Engineer: The target is a cytochrome c domain-containing protein from an Acidobacteriota bacterium.

Target sequence: MASFGCDEKLSSVAGPTPTLEPTFASIQTDIFQTTDSSGRTPCTQCHTSTGRNPSGGMDLNPNVAFDQLVNAAVRGKPGAIRVIPGDPDHSYLVQKLEGDASIVGRRMPINGPPYLTDGQIKIIRRWIAIGAPR

Starting minibinder: SEEDEDFIEQLFEDAYDDMEAGIKAAKPKSLKEGLAAAEKAIDELTPKAEKRLEGKPPELAERFLETLKEFMKAMRKEIRKEKAKLNQ

This is the structural model for those sequences.
């Protein structure tokens, strides 16, 4: 499986790293729980109920992250929703990752740069655009 | 009393939970739908709070409901701001 353009996993030349797909499972494993060559802070370092209160009240560990995101209200910004199936532009997750002017507080990761790459954010956007399937 | 303050704090946590549950149940497909779900959930806060206040001292109930009214006003203000952005 390989990545290609806006579908990064289609490149057969990717060799051992055809892992980032616009599926929630791929996003969980390859973005939330791990990092990349940039050295950015993994999301679950702060967004975890293990040993702490999760930052922003959001736990991104396996088995809970989907329900923490999809149709989930944002405390501190009334009316905002973390993931709106079909609407990546207005999903607060995407806005926080891109540093949208409307966010409350700082762009994520909070100790960035580095931030997610444009390709990583596009995978998340694509997952949301197709309806944010489990 | 300290028991009254703990109860008041729990009532506000319940109100937040009610709003979150309402939005989640609506399964919005756009920000416009999400804002409508939030408004509906806010409109339901007072009758739910009144149910939880049954049998409580009238002064406690009045104190909470007045504070809830200000909370609802603030929440509606923020929702109006977000709706205005959508119409641009």
């Amino acid at each position: 499986m390989a990545s290609f353009g806006c579908d990064e996993k289609l490149s057969s030349v990717a060799g051992p790293t055809p892992t980032l797909e616009p599926t929630f499972a791929s996003i969980q494993t390859d973005i939330f729980q791990t990092t990349d060559s940039s050295g950015r802070t993994p999301c679950t370092q702060c967004h975890t109920s293990t040993g702490r209160n999760p930052s922003g009240g959001m736990d991104l560990n396996p088995n809970v992250a989907f329900d923490q995101l999809v149709n989930a209200a944002v405390r501190g910004k009334p009316g905002a929703i973390r993931v709106i199936p079909g609407d990546p532009d207005h999903s607060y997750l995407v806005q926080k990752l891109e540093g949208d002017a409307s966010i409350v507080g700082r762009r994520m990761p909070i100790n960035g740069p580095p931030y997610l790459t444009d390709g990583q954010i596009k995978i998340i956007r694509r997952w949301i655009a197709i309806g944010a399937p489990r | 009393s300290e028991e009254d303050e703990d109860f008041i704090e729990q009532l506000f946590e319940d109100a937040y939970d009610d709003m979150e549950a309402g939005i989640k149940a609506a399964k919005p497909k756009s920000l416009k739908e999400g804002l409508a779900a939030a408004e509906k959930a806010i409109d339901e806060l007072t009758p739910k709070a009144e149910k939880r206040l049954e049998g409580k001292p009238p002064e406690l109930a009045e104190r909470f409901l007045e504070t809830l009214k200000e909370f609802m006003k603030a929440m509606r203000k923020e929702i109006r701001k977000e709706k205005a952005k959508l119409n641009q």

All structures and outcomes here are model predictions, without experimental testing.

The first mutant is I23S+K27Y. Binder I23 in helix 1 rests against target I81, and loop residue K27 grazes target N71. How does it fare?

Analyst: It ranks worse, so the starting design remains the incumbent. The model cannot place the mutant reliably. Serine may give up useful hydrophobic contact with target I81, though the tyrosine could also be responsible.

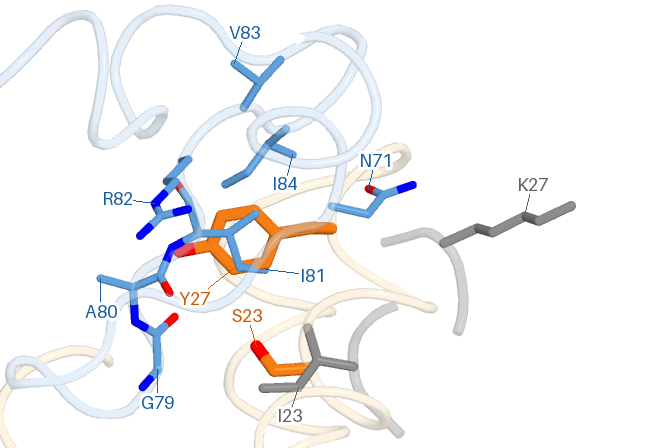
I23S+K27Y overlaid on the earlier pose near target N71 and I81, with old side chains gray, new ones orange and target residues blue. The close-ups each come from a single predicted structure, whose polar contacts are dashed; the text counts only contacts that most of the models share.

Engineer: What about K24P+L35H? Binder K24 hydrogen-bonds to the backbone of target D67 and V70, while L35 in helix 2 lies against target G79.

Analyst: The pair is predicted to be damaging and is dropped. Its placement is uncertain. Proline cannot donate those hydrogen bonds and may distort helix 1, while histidine makes a hydrophobic contact more polar.

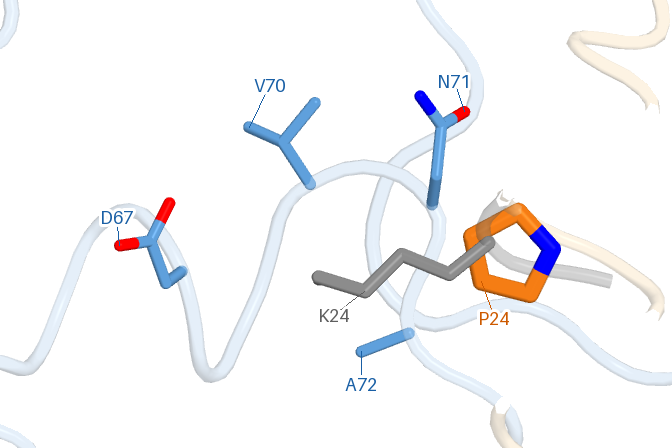
K24P overlaid on the earlier pose, beside target D67, V70 and N71.

Engineer: In E20N+S30N, binder E20 in helix 1 starts with a salt bridge to target R75, and loop residue S30 brushes target I84 and D87. What happens?

Analyst: This ranks far better and becomes the incumbent. N20 sits against target A72 and hydrogen-bonds to the A73 backbone, while N30 stays peripheral. Binder I23 gains target N71 and A73, and binder I79 reaches target G79. Binder D17 loses its bridge to target R75, and P28 leaves target I81. A short amide probably fits this loop more closely than glutamate, although neither substitution is tested alone.

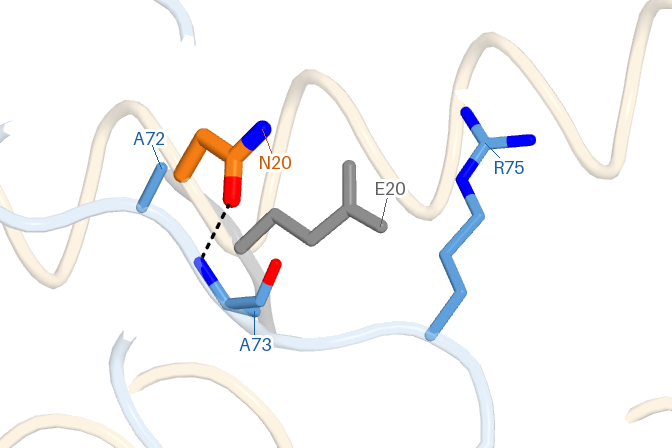
E20N with target A72, A73 and R75.

Engineer: And G34A+M75N? Binder G34 in helix 2 only skims target I81, and M75 in helix 3 leans on target P78.

Analyst: It outperforms the incumbent in silico, and both substitutions carry forward. A34 meets target I84, and binder N75 keeps the P78 contact. Binder I23 loses target A73, K24 its bond to target V70, and I79 its contact with target G79. Alanine may help by filling a small gap and steadying the helix, but the credit cannot be divided.

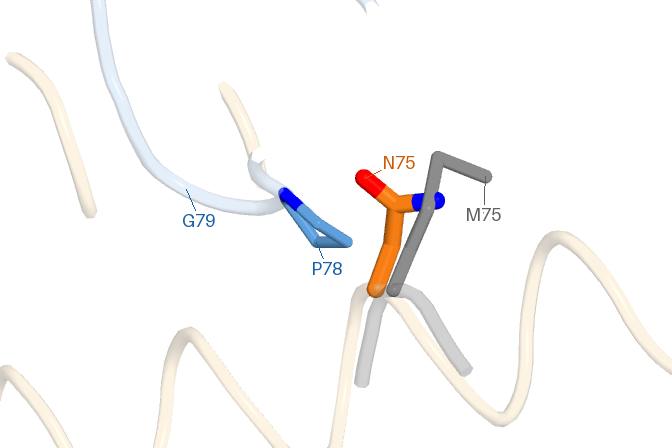
M75N with target P78 and G79.

Engineer: Y16E+I23K changes helix 1, where binder Y16 lies against target R75 and I23 against target N71 and I81. What is the prediction?

Analyst: It is much less likely to bind, by the model, and is discarded. No dependable pose emerges. Glutamate could in principle pair with arginine, but losing both the aromatic ring and the hydrophobic isoleucine probably removes too much close contact.

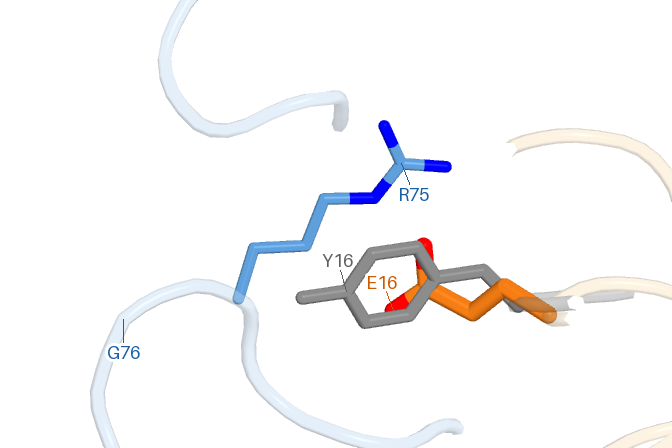
Y16E overlaid on the earlier pose, beside target R75 and G76.

Engineer: Consider N20H+K24Y. Binder N20 touches target A72 and bonds to the A73 backbone; K24 bonds to the target D67 backbone and touches N71.

Analyst: That ranks far lower, so the incumbent stays. The model finds no convincing arrangement. Two rigid rings may struggle to reproduce the backbone hydrogen bonds of a compact amide and a flexible lysine.

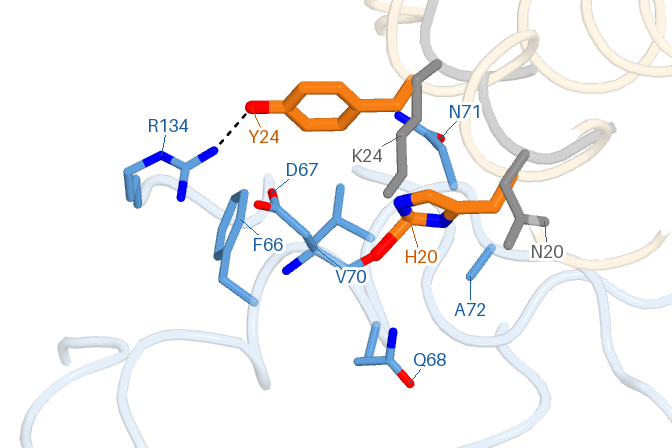
N20H+K24Y with target D67, V70, N71 and A72.

Engineer: How about A38L+T67K? Neither binder A38 in helix 2 nor T67 in helix 3 has a consistent target contact.

Analyst: The pair is predicted to be advantageous, giving a new incumbent. L38 reaches target G79, while binder K67 still makes no lasting contact. Binder Y16 gains target A73, K24 settles against target D67, and A74 meets target P78. Leucine plausibly covers the surface that glycine leaves open, though an indirect contribution from the lysine is possible.

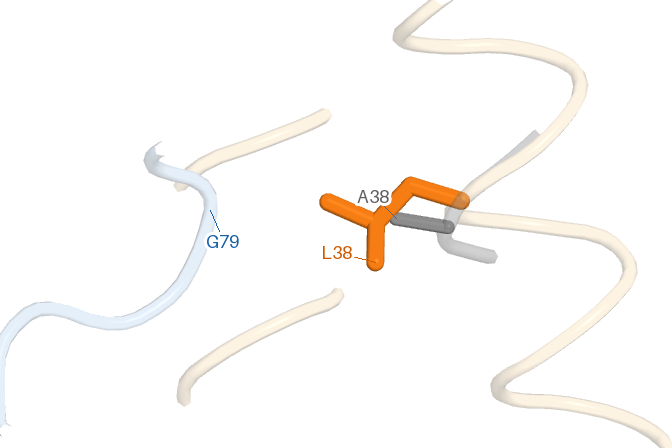
A38L with target G79.

Engineer: Next is A34H+I79Q. Binder A34 touches target I84, and binder I79 in helix 3 now has no regular target contact.

Analyst: It underperforms badly in silico and is not kept. With no trustworthy pose, the cause is uncertain. Histidine may be too large for the space beside target I84, or glutamine may disturb the binder's own helix packing.

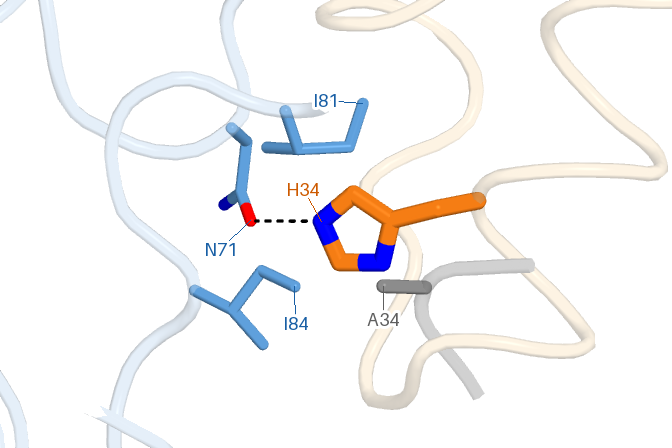
A34H with target N71, I81 and I84.

Engineer: What does N20E+L31E do? Binder N20 holds target A72 and A73, and L31 in helix 2 rests on target H90.

Analyst: It ranks far worse and is set aside, without a well-defined placement. Restoring glutamate at 20 probably forfeits the backbone hydrogen bond, while E31 would bring a negative charge near target D87.

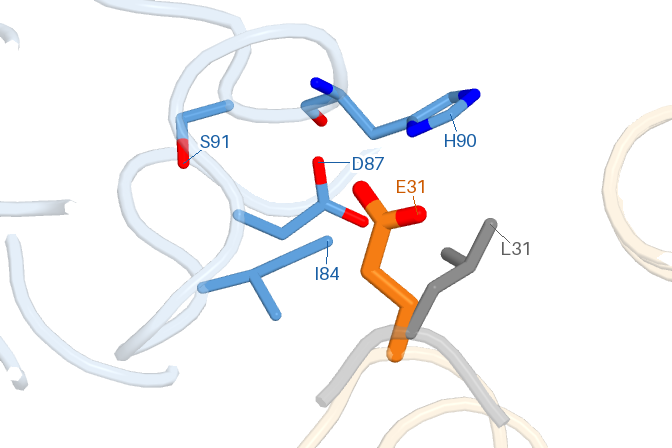
L31E overlaid on the earlier pose, near target I84, D87 and H90.

Engineer: Take E13D+A74I. Binder E13 in helix 1 forms a salt bridge with target R75, and A74 in helix 3 touches target P78.

Analyst: The pair is predicted to be tolerated, ranking about level, so the incumbent stands. D13 keeps the bridge, and I74 the proline contact. Binder L31 gains target I84, but K24 no longer lies against target D67, and binder N75 loses a hydrogen bond that the incumbent makes to the target G79 backbone. Preserving the charge at 13 and the nonpolar character at 74 seems sufficient.

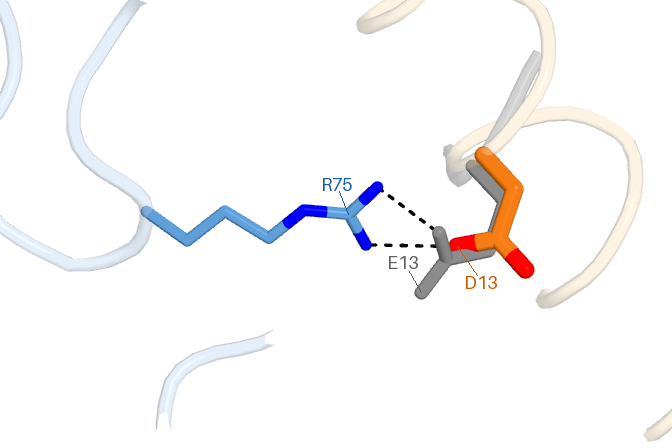
E13D with target R75.

Engineer: And A34W+L38Y, in helix 2? Binder A34 sits against target I84, and L38 against target G79.

Analyst: The model considers it far less likely to bind, and it is rejected. It cannot be positioned with any certainty. These large rings may crowd the target loop; tryptophan, like histidine before it, suggests limited room at 34.

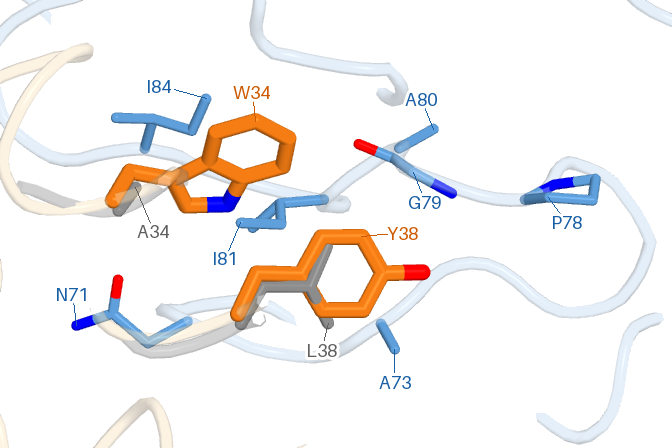
A34W+L38Y overlaid on the earlier pose, near target G79, I81 and I84.

Engineer: What of E13D+N20I? Binder E13 pairs with target R75, while N20 contacts target A72 and the A73 backbone.

Analyst: This ranks much lower, with no clear pose, and the incumbent is retained. Since E13D is tolerated alongside A74I, N20I is the likelier cause. Isoleucine's branched side chain cannot hydrogen-bond to the target backbone.

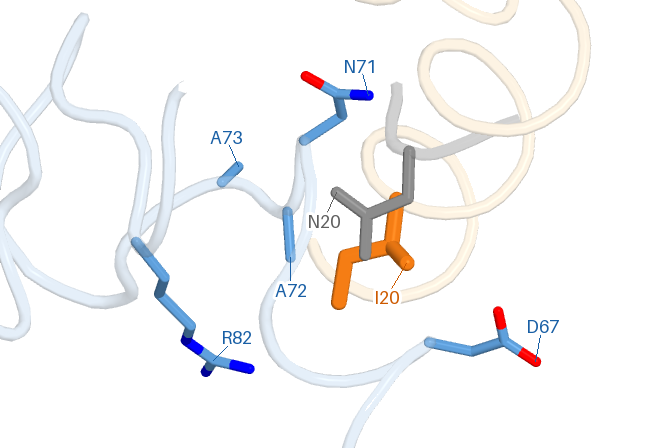
N20I with target N71, A72 and A73.

Engineer: N75Q+E82R alters helix 3. Binder N75 touches target P78 and bonds to the G79 backbone, and E82 has only slight contact with target H90. What follows?

Analyst: The ranking is essentially unchanged, and neither substitution is adopted. Q75 preserves both interactions, and binder R82 adds a hydrogen bond to the target G79 backbone. Either amide length appears to fit. The contacts do not explain why the extra bond brings no gain.

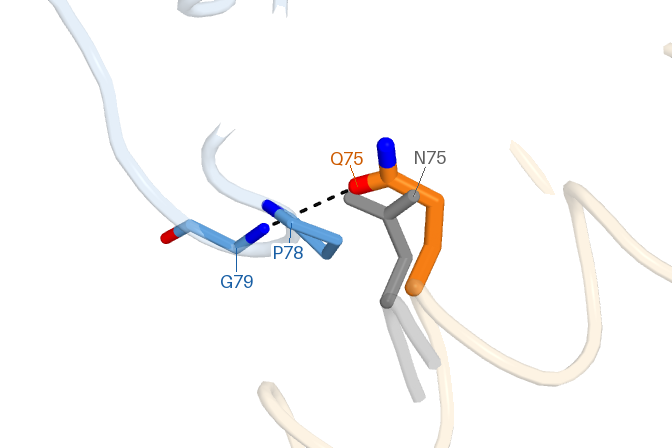
N75Q with target P78 and G79.

Engineer: How does N20S+L31D compare? Binder N20 engages target A72 and A73, and L31 leans on target H90.

Analyst: It is predicted to be strongly damaging and goes no further. S20 keeps the A72 contact and the A73 backbone bond. D31 touches target I84 and D87 and hydrogen-bonds to H90, but its negative charge lies close to D87's. Binder M19 gains target A73 as Y16 loses it. Repulsion and the loss of leucine are plausible causes, although serine is not cleared.

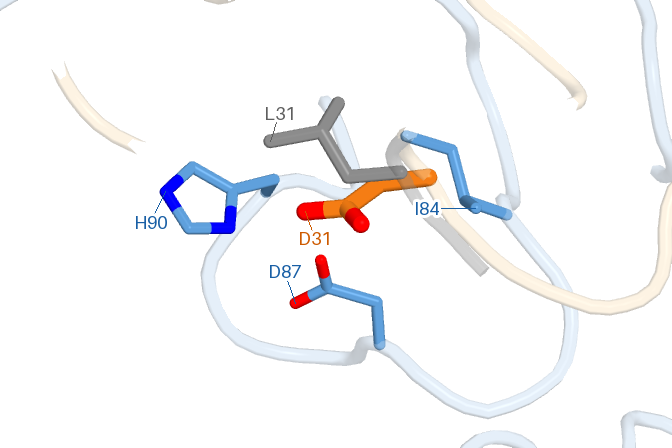
L31D with target I84, D87 and H90.

Engineer: Now Y16R+L31A. Binder Y16 covers target A73 and R75, and L31 meets target H90.

Analyst: That ranks far below the incumbent, which stays. R16 still touches target R75, bringing positive charges together, and loses A73. A31 contacts target H90 and bonds through its own backbone to target D87, while binder K24 stops resting on target D67. Repulsion at 16 and reduced hydrophobic surface at 31 could both contribute.

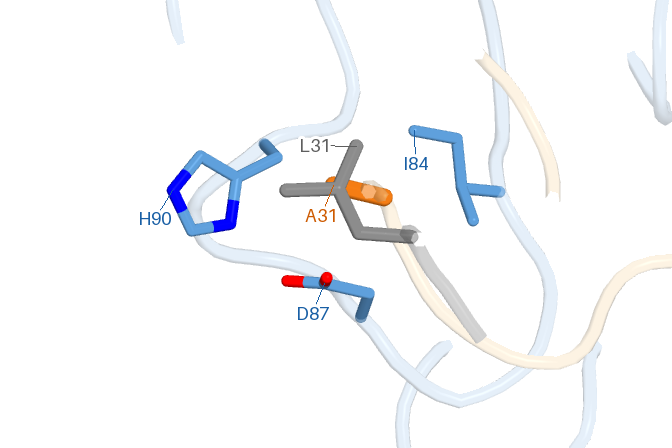
L31A with target I84, D87 and H90.

Engineer: What about N20F+A74L? Binder N20 sits at target A72 and A73, and binder A74 at target P78.

Analyst: It heavily underperforms in silico and is dropped, its placement unresolved. Position 74 accepts isoleucine in another mutant, so suspicion falls mainly on phenylalanine, which is bulky and lacks a side-chain hydrogen-bond donor.

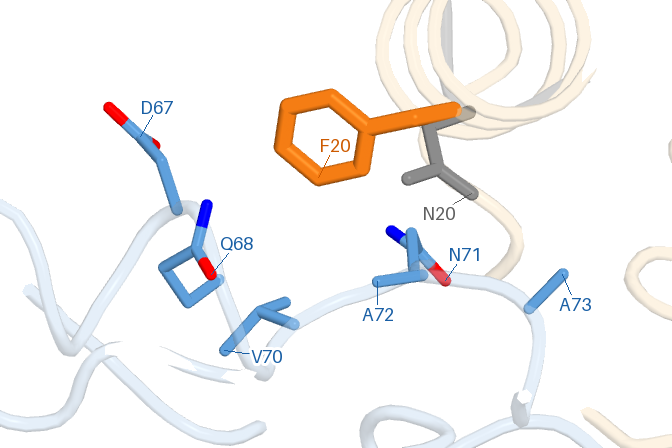
N20F overlaid on the earlier pose, near target N71, A72 and A73.

Engineer: And Y16R+I79N? Binder Y16 lies along target A73 and R75, while binder I79 has no persistent target contact.

Analyst: The mutant is far less likely to bind, by the model, so nothing carries forward. No reliable pose is found. Arginine may again repel target R75, and a polar residue at 79 may loosen the binder's fold.

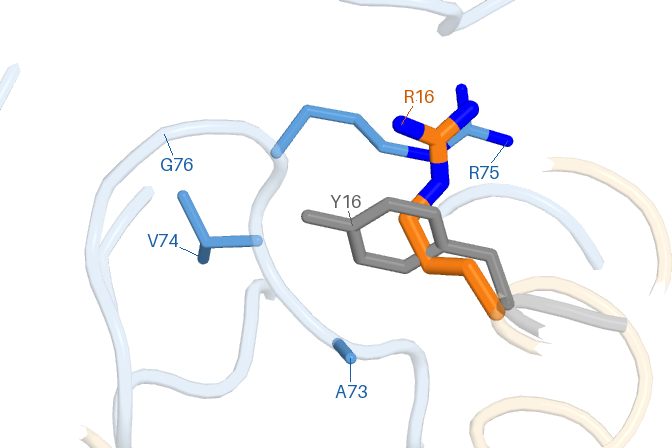
Y16R overlaid on the earlier pose, beside target A73 and R75.

Engineer: How does E13Q+N20L fare? Binder E13 bridges to target R75, and N20 touches target A72 and bonds to the A73 backbone.

Analyst: It ranks far worse and is not adopted. The model cannot settle its position. Glutamine removes the charge needed for the bridge, and leucine, though close to asparagine in size, cannot supply the hydrogen bond. Either loss could matter.

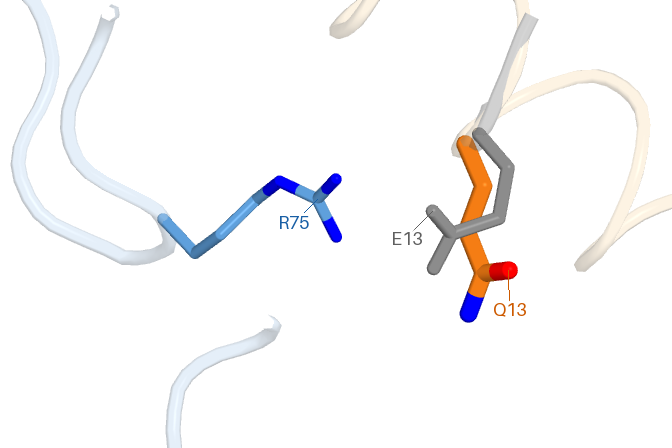
E13Q overlaid on the earlier pose, beside target R75.

Engineer: Which design is best overall?

Analyst: The incumbent carrying E20N+S30N+G34A+A38L+T67K+M75N. It ranks far better than the start, and its interface is predicted with confidence.

Final sequence: SEEDEDFIEQLFEDAYDDMNAGIKAAKPKNLKEALAALEKAIDELTPKAEKRLEGKPPELAERFLEKLKEFMKANRKEIRKEKAKLNQ

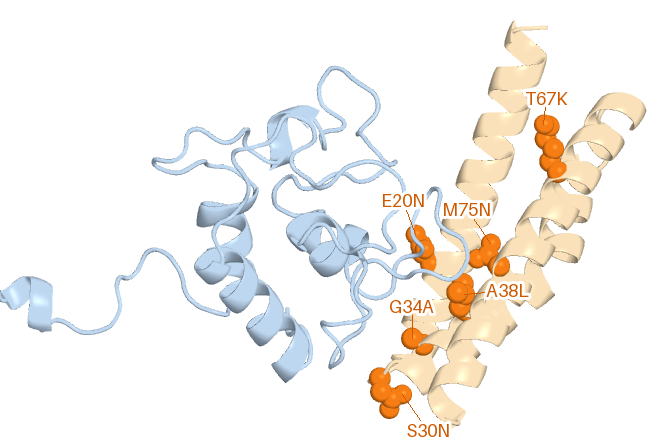
The whole final complex, with the target pale blue, the binder pale orange and side chains that differ from the start as orange spheres.

Engineer: What does this target want from a binder?

Analyst: The predictions favor a close fit to its loops, with hydrogen bonds to their backbone. On binder helix 1, that means a compact hydrogen-bonding residue at 20, with asparagine best supported, against target A72 and A73. Around it they favor an acid at 13 and tyrosine at 16 for target R75, isoleucine at 23 for target N71 and I81, and lysine at 24 for the target D67 backbone. Binder P28 in the following loop also touches target N71.

On helix 2, they favor leucine at 31 against target H90, a small alanine at 34 against target I84, and leucine at 38 over target G79. On helix 3, alanine or isoleucine at 74, an amide at 75 and the original E78 meet target P78, with the amide also bonding to the target G79 backbone.

They disfavor rings or hydrophobic side chains at binder 20, bulk at 34, positive charge at 16 facing target R75, acids at 31 near target D87, and polar replacements for binder I23 or I79. Because every mutant pairs two substitutions, each of these preferences remains an inference.